The target is the bacterial UPF0145 protein jk0060.

Target sequence: MIVTTTNNVEGHTIGQYLRIVSGETVAGINMFKDIGAGFRNITGGRSSAYEGEILQARETALKEMVDRALEMGAHGIVGVDVDYESLGQGGMVMVSATGTAVTFQ

Starting nanobody, numbered sequentially along its chain: EVKLVESGGGLVQPGGSLRLSCAASGSISDFDIIGWYRQTPGKQRDLVADINSRGVTNYGDSVKGRFTISRDNTKNTVYLQMNSLKPEDTAVYYCYGFRGDYSTYWGQGTQVTVSS

Predicted structure:
């Protein structure tokens, strides 16, 4: 599926705008406060592990969004945005992907 | 490396039928969407038909009711059955696919000519 942050896809003409689709993943962030708001010195394995968790959470959110678009027969998702938001006391982060499911003609 | 290879094009009389095949060299289940566009010289590409990994089909307005797309995962092949062919269906038919890794693939194209 074509997934893009742009409102259009070069080489394709949008036929229908179906609806907004989203995907969400929550990751544990006991170390995440140091990354998000002012963390300055993550080095070595701990920082690498946290980057891996964040990257995997983003890919999971994107996949969930794509799965929802596939169920409605979309060809692509345009205007995609990925947001990160602290939950509760900052012990968790939500990764949200949103976009508009479209068909091409 | 995944490749899409079309076959089954040719010359047919109006009202006739053809069946196009698109074979994938890798697993066809890796494609979120696979199907056909067609292009007539001097015109933009038109969507003909596609089928997604959930079995949802989409047809261009000019081919609805005449063309049928189907998928055989065991043969890594997508089929386009074209019935009640018209001169307006004359075009180069391109197989295309969108994969889950966001990559796009196009076949070489196969000529379909509908002429009396």
């Amino acid at each position: 599926m074509i997934v893009t942050t742009t409102n259009n896809v070069e080489g394709h003409t949008i036929g229908q705008y179906l609806r907004i689709v989203s995907g969400e993943t929550v990751a544990g962030i006991n170390m995440f406060k140091d990354i998000g708001a002012g963390f300055r010195n993550i080095t070595g394995g701990r920082s690498s592990a946290y980057e891996g968790e964040i990257l995997q959470a983003r890919e999971t959110a994107l996949k969930e969004m794509v799965d929802r678009a596939l169920e409605m027969g979309a060809h692509g998702i345009v205007g995609v945005d990925v947001d990160y938001e602290s939950l509760g006391q900052g012990g968790m982060v939500m990764v949200s992907a949103t976009g508009t499911a479209v068909t091409f003609q | 490396e995944v490749k899409l290879v079309e076959s089954g094009g040719g010359l047919v009389q109006p009202g006739g039928s053809l069946r196009l095949s698109c074979a994938a060299s890798g697993s066809i289940s890796d494609f979120d969407i696979i199907g056909w566009y067609r292009q007539t010289p001097g015109k933009q590409r038109d969507l003909v038909a596609d089928i997604n990994s959930r079995g949802v089909t989409n047809y261009g307005d000019s081919v609805k009711g005449r063309f049928t797309i189907s998928r055989d995962n065991t043969k890594n092949t997508v089929y386009l059955q074209m019935n009640s062919l018209k001169p307006e269906d004359t075009a180069v038919y391109y197989c295309y696919g969108f994969r889950g890794d966001y990559s796009t693939y196009w076949g070489q194209g196969t000529q379909v000519t509908v002429s009396s």

Every structure and outcome here reflects a computed view of the interface, not a laboratory measurement.

## Candidate 1

The binder's Ile33, in CDR1, rests against target His75, which its Tyr96, in CDR3, only grazes. How does Ile33Tyr/Tyr96Phe compare with the starting design, our running best?

It is predicted to underperform. No reliable binding arrangement emerges, so the cost of a larger ring at 33 cannot be separated from that of a missing hydroxyl at 96.

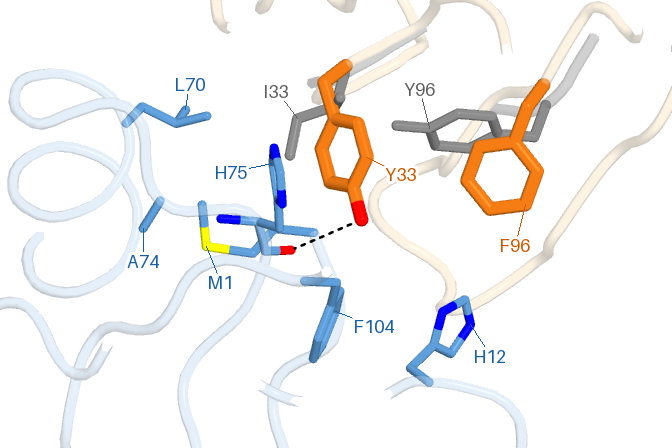
Ile33Tyr/Tyr96Phe near target Met1, Leu70 and His75, with old side chains in gray, new ones in orange and target residues in blue. Each close-up shows one of several predicted models, with close polar atoms joined by dashes; the description keeps to bonds found in a majority of the models.

## Candidate 2

Binder Asp32 and Arg99 hydrogen-bond to the backbone of target Met1, and binder Asn52 to that of target Leu70. Asp32 also leans on both target residues. Which way does Asp32Val/Asn52Tyr/Arg99Met shift affinity?

Downward, in the prediction, with no dependable placement. Valine cannot form a side-chain hydrogen bond, and tyrosine may be too long to replace asparagine. Position 99 bonds through its backbone, which methionine could in principle still do.

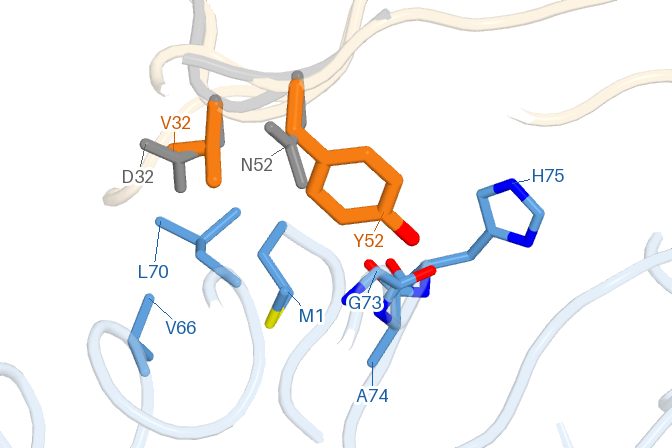
Asn52Tyr and Asp32Val, laid onto the earlier pose beside target Met1, Leu70 and Gly73.

## Candidate 3

In the binder's CDR2, Asn52 bonds to the backbone of target Leu70, and Val56 covers target Gly73. What, in brief, does Asn52Lys/Val56Ile do to binding?

It brings a steep predicted decline and leaves the contacts uncertain. A long, charged lysine may be unable to reproduce asparagine's close backbone bond, though this pair alone cannot assign the blame.

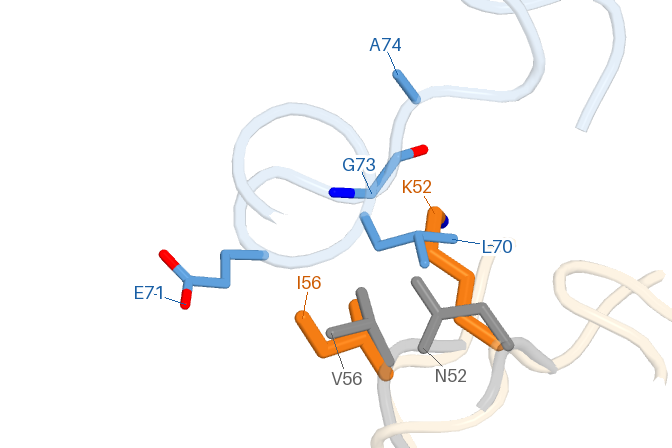
Asn52Lys/Val56Ile, superimposed on the earlier pose near target Leu70, Glu71 and Gly73.

## Candidate 4

Binder Asp32 engages target Met1 and Leu70, while Tyr102, in CDR3, lies against target Val3. How does Asp32Thr/Tyr102His fare against the running best?

It is predicted to fall far short, without a settled pose. Both replacements have less reach, so either might fail to meet its former partner.

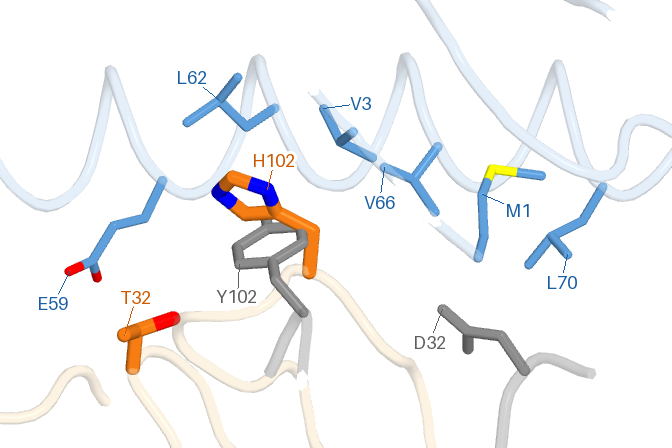
Asp32Thr/Tyr102His with target Met1, Val3, Val66 and Leu70.

## Candidate 5

Binder Arg54 forms salt bridges with target Asp67 and Glu71 and touches Leu70 on the same helix. Binder Phe98 nestles among target Met1, Ile2, His12 and Phe104. Where does Arg54Asn/Phe98Leu send affinity?

Sharply downward, by the prediction, and the binder cannot be placed reliably. The pair gives up both a charge that complements the acidic helix and a broad aromatic surface, and either loss could matter.

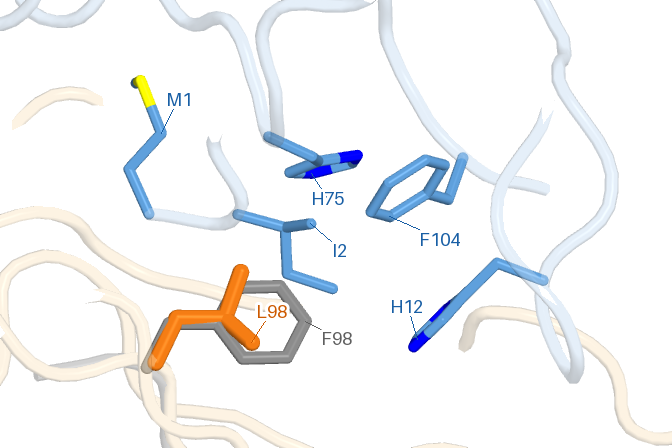
Phe98Leu among target Met1, Ile2, His12 and Phe104.

## Candidate 6

Binder Val56 sits over target Gly73, in the loop after the helix. What is the consequence of Val56Ser?

A large decline in predicted binding, with no trustworthy pose. Glycine leaves its backbone open to a neighbor's side chain, and small, polar serine probably offers too little nonpolar surface to cover it.

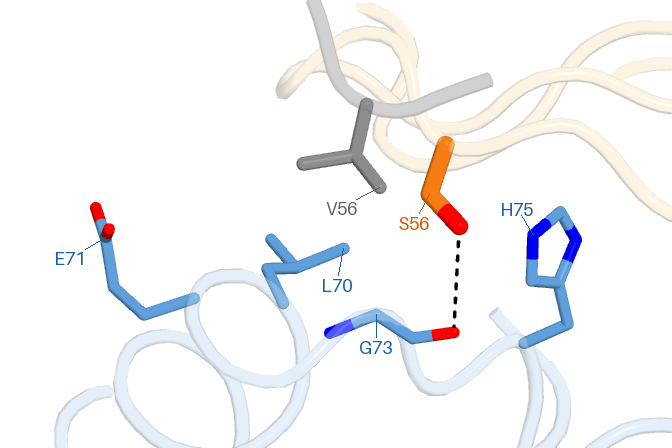
Val56Ser beside target Leu70, Glu71 and Gly73.

## Candidate 7

The ring of binder Phe98 touches target Met1, Ile2, His12 and Phe104. How does Phe98Met measure up?

It is predicted to roughly match the running best, and is not kept. Methionine loses target His12 but retains the other partners, suggesting that a flexible hydrophobic chain can stand in for the ring.

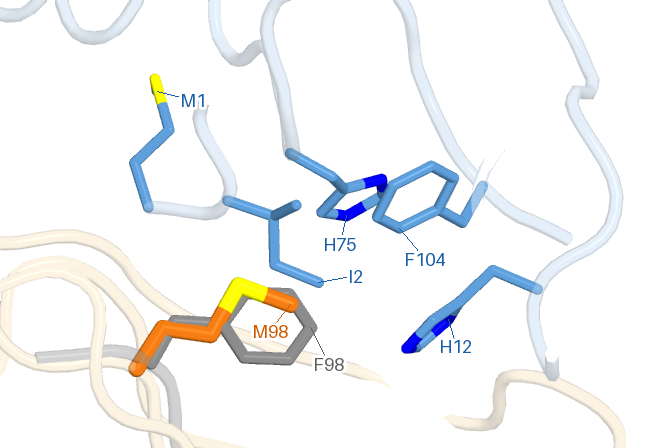
Phe98Met surrounded by target Met1, Ile2, His12 and Phe104.

## Candidate 8

With binder Phe98 still in that largely nonpolar patch, which way does the branched replacement Phe98Ile move affinity?

Neither way: predicted affinity is about the same, and phenylalanine stays. Isoleucine reaches only target Met1 and Ile2, and binder Leu47 loses contact with target Gln105. Covering the target's first two residues may be enough here. This tolerance also casts suspicion on Arg54Asn in candidate 5, although leucine at 98 is not tested alone.

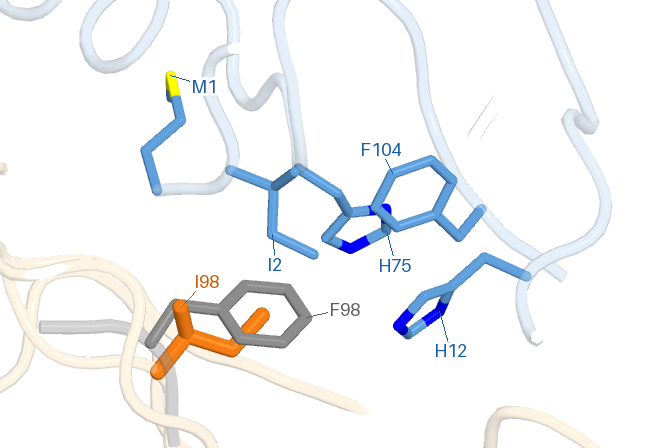
Phe98Ile facing target Met1, Ile2, His12 and Phe104.

## Candidate 9

In CDR2, Asp50 hydrogen-bonds to target His75, while Ser53 just brushes target Leu70. What does Asp50Leu/Ser53Tyr mean for binding?

A severe predicted decline, with no clear arrangement. Leucine cannot keep the histidine bond, a plausible cause, but the added bulk at 53 may also interfere.

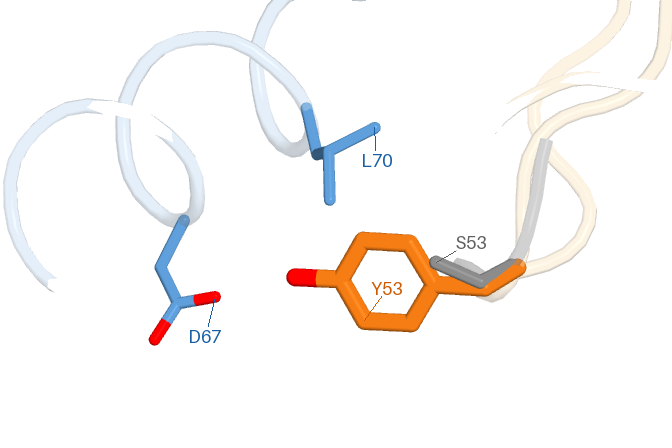
Ser53Tyr, placed on the earlier pose beside target Asp67 and Leu70.

## Candidate 10

Binder Tyr102 rests on target Val3. How does Tyr102Trp, which keeps the position aromatic, compare with the running best?

It is predicted to do far worse, and its contacts cannot be established. Tryptophan's wider double ring may not fit, or the tyrosine hydroxyl may be needed. Aromatic character alone seems insufficient.

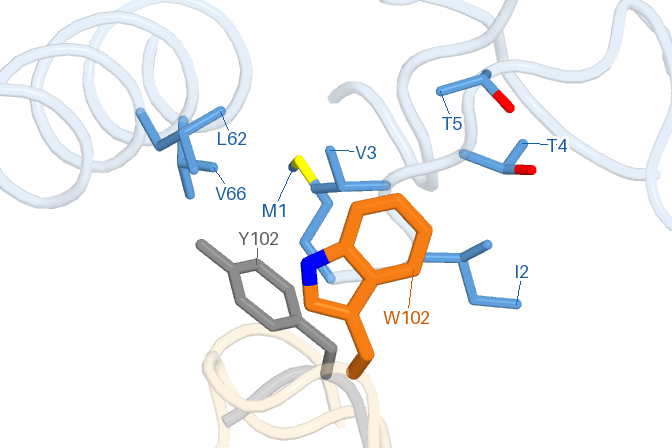
Tyr102Trp, overlaid on the earlier pose near target Val3, Leu62 and Val66.

## Candidate 11

Binder Val56 covers target Gly73 with a short, nonpolar side chain. In which direction does Val56Lys shift affinity?

In neither, according to the prediction, so valine remains. Lysine still lies against target Gly73. Its hydrocarbon stem probably supplies the cover that serine lacks.

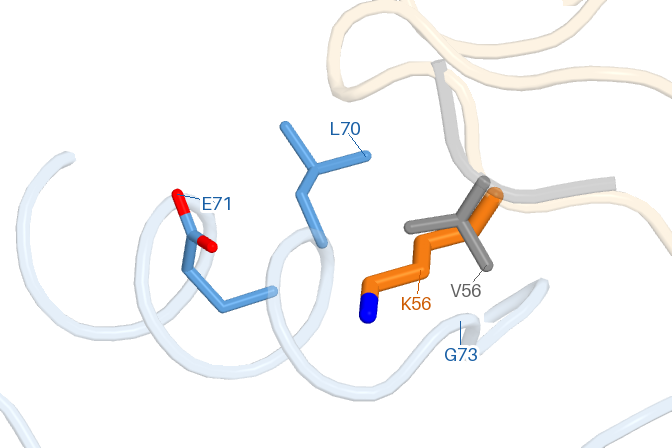
Val56Lys next to target Leu70, Glu71 and Gly73.

## Candidate 12

Binder Asp32 bonds to the backbone of target Met1, binder Ile33 contacts target His75, and binder Ser53 skims target Leu70. What follows from Asp32Glu/Ile33Val/Ser53Phe?

A large predicted decline, with no convincing pose to explain it. Even conservative changes alter reach. This is also another setback involving a ring at 53, though neither case isolates it.

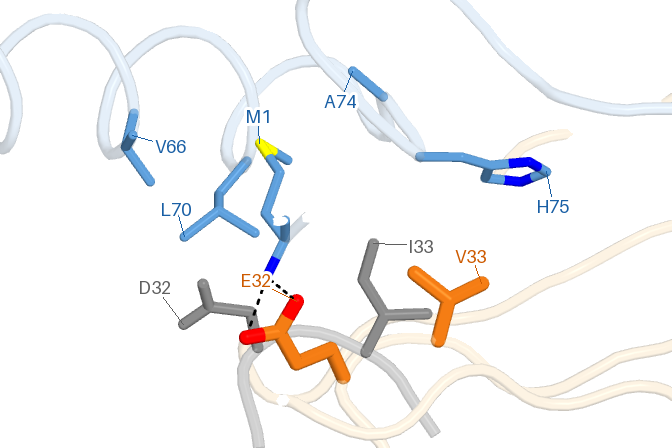
Asp32Glu and Ile33Val near target Met1, Leu70 and His75.

## Candidate 13

Binder Val56 has target Gly73 as its partner. How does Val56Ile, on its own, compare with the running best?

It is predicted to outperform it and becomes the new running best. Isoleucine keeps target Gly73 and also reaches target Glu71. Nonpolar cover plausibly explains the series: serine offers too little, valine and lysine enough, and isoleucine a closer fit. The result also points to Asn52Lys as the likely trouble in candidate 3.

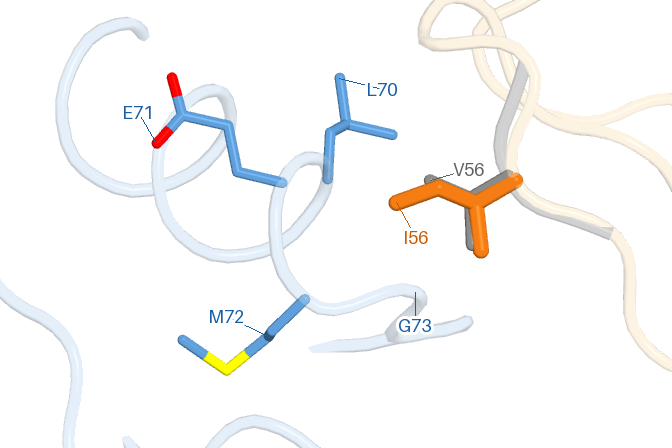
Val56Ile alongside target Glu71, Met72 and Gly73.

## Candidate 14

With Ile56 carried forward, the binder's Thr104, in CDR3, touches target Ile2. Which way does Thr104Val push affinity?

Predicted affinity hardly moves, and the change is not kept. The binder does adopt a different pose, in which Val104 makes a backbone-to-backbone hydrogen bond with target Ser47 and leans on target Tyr50. A similar outcome therefore need not mean a similar interface.

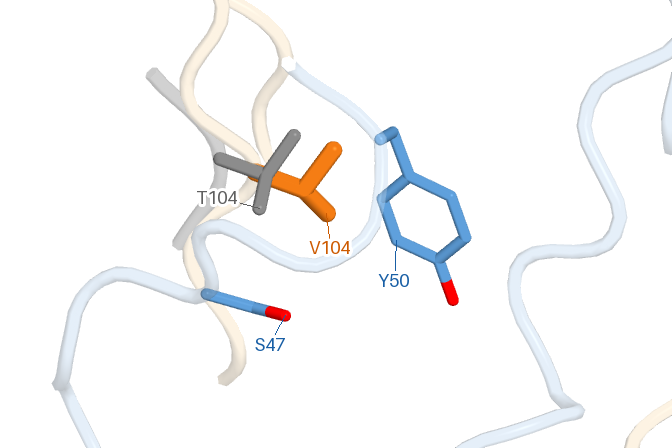
Thr104Val near target Ser47 and Tyr50, with the old binder laid onto the new pose.

## Candidate 15

In the running best, Asn58 only grazes target His75, and binder Phe98 sits among target Met1, Ile2, His12 and Phe104. What is the effect of Asn58His/Phe98Tyr?

An improvement in predicted binding, and both changes are carried forward. Binder His58 lies against target Gly73 and His75 and hydrogen-bonds to the glycine's backbone. Binder Tyr98 keeps the nonpolar partners and bonds to target His12, while binder Asp32 loses its packing against target Met1. Each new ring combines surface contact with a hydrogen bond, so either could be responsible.

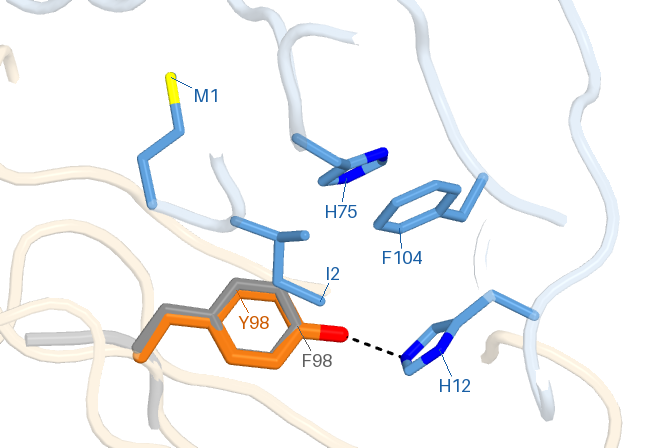
Phe98Tyr amid target Met1, Ile2, His12 and Phe104.

## Candidate 16

Binder Arg54 now pairs with target Asp67 and touches target Leu70. Binder Tyr98 bonds to target His12, while Asp101, in CDR3, has no steady partner. Where does Arg54Tyr/Tyr98Phe/Asp101Leu take affinity?

Far downward, in the prediction, with no reliable placement. The changes remove a salt bridge and a bonding hydroxyl, and leucine might disturb CDR3, but their effects cannot be separated.

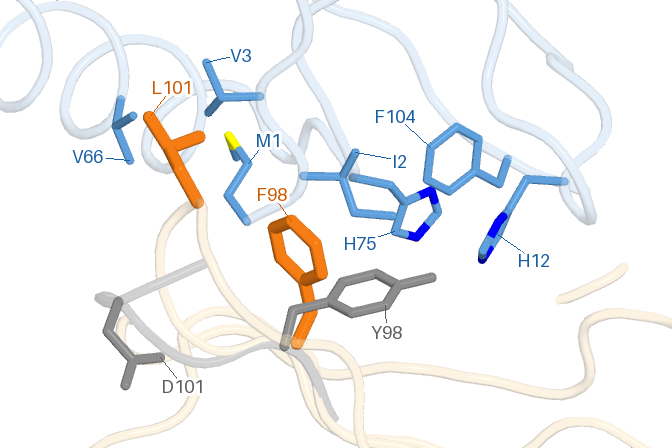
Tyr98Phe and Asp101Leu, set on the earlier pose near target Met1, Val3 and His12.

## Candidate 17

Binder Asp32 bonds to the backbone of target Met1, binder Arg54 pairs with target Asp67, and both touch target Leu70. Binder Thr104 scarcely reaches target Ile2. How does Asp32Lys/Arg54Tyr/Thr104Asn compare with the running best?

It is predicted to do better, and all three changes are kept. Binder Lys32 takes over the salt bridge to target Asp67, and binder Tyr54 rests on and bonds to target Glu71, with both still touching target Leu70. Binder Asn104 now bonds to the backbone of target Met1.

Elsewhere, framework Gln44 gains target Gly11 and Thr13, and binder Ile33 trades target His75 for Leu70. Binder Asp50 and Ile56 lose packing against target His75 and Glu71, respectively. The changes seem to cover for one another, which may explain why Tyr54 is accepted here, whereas candidate 16 supplies no replacement positive charge.

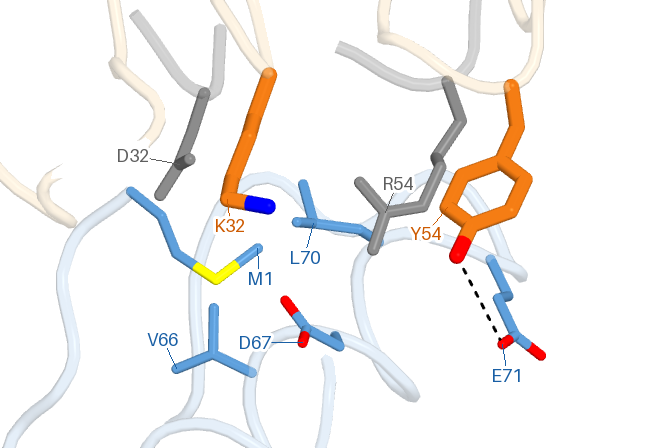
Arg54Tyr and Asp32Lys facing target Asp67, Leu70 and Glu71.

## Candidate 18

Binder Asp50 bonds to target His75, binder Ile56 now covers target Met72 and Gly73, and binder Tyr98 lies against target Met1 and Val66. What does Asp50Tyr/Ile56Arg/Tyr98Phe do to binding?

It causes a steep predicted decline, with no dependable pose, so the running best stands. A bulky ring at 50 may disrupt the histidine bond, echoing candidate 9, although the other changes could contribute.

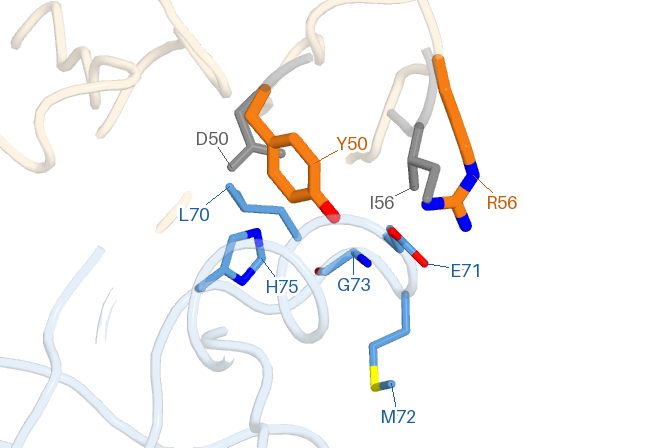
Ile56Arg and Asp50Tyr, laid onto the earlier pose near target Met72, Gly73 and His75.

## What the predictions favor

The best design overall is candidate 17, which carries Asp32Lys/Arg54Tyr/Val56Ile/Asn58His/Phe98Tyr/Thr104Asn. It is predicted to bind far better than the start, and its interface is modelled with confidence.

Final sequence: EVKLVESGGGLVQPGGSLRLSCAASGSISDFKIIGWYRQTPGKQRDLVADINSYGITHYGDSVKGRFTISRDNTKNTVYLQMNSLKPEDTAVYYCYGYRGDYSNYWGQGTQVTVSS

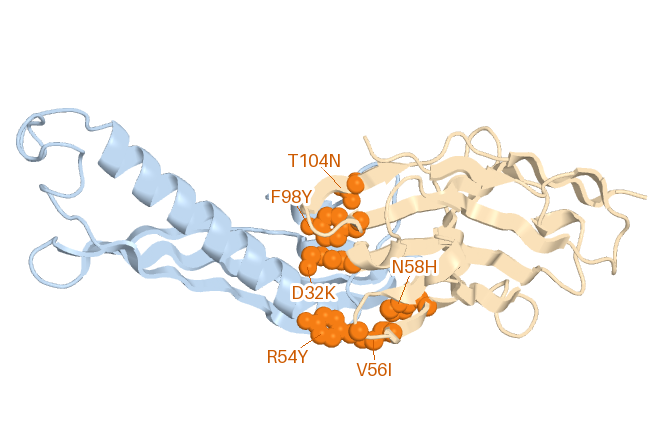
The whole final complex, with the target in pale blue, the binder in pale orange and side chains that differ from the start as orange spheres.

Along the target's helix, the predictions favor a positive charge near Asp67 and cover over Leu70. Binder Lys32 provides both, with Ile33 and Tyr54 adding cover and Asn52 bonding to the helix backbone. Binder Tyr102 ends up against target Lys63, Val66 and Asp67, hydrogen-bonding to the last.

Around target Gly73 and His75, they favor ample nonpolar surface at binder position 56, where isoleucine is the only gain traced to a single change, together with hydrogen-bonding side chains such as Asp50 and His58.

At target Met1, they favor a sizable, largely hydrophobic residue at binder position 98, along with partners for the target's backbone, here binder Tyr96 and Asn104. The framework completes the interface, with Tyr37 and Gln44 near target His12, and binder Leu47 against target Phe104 and Gln105.

The clearest things to avoid in the binder are serine at 56 and tryptophan at 102. Combined changes also argue, less firmly, against replacing Asp50 or Asn52, putting a ring at 53, or removing the positive charge facing the helix without supplying another.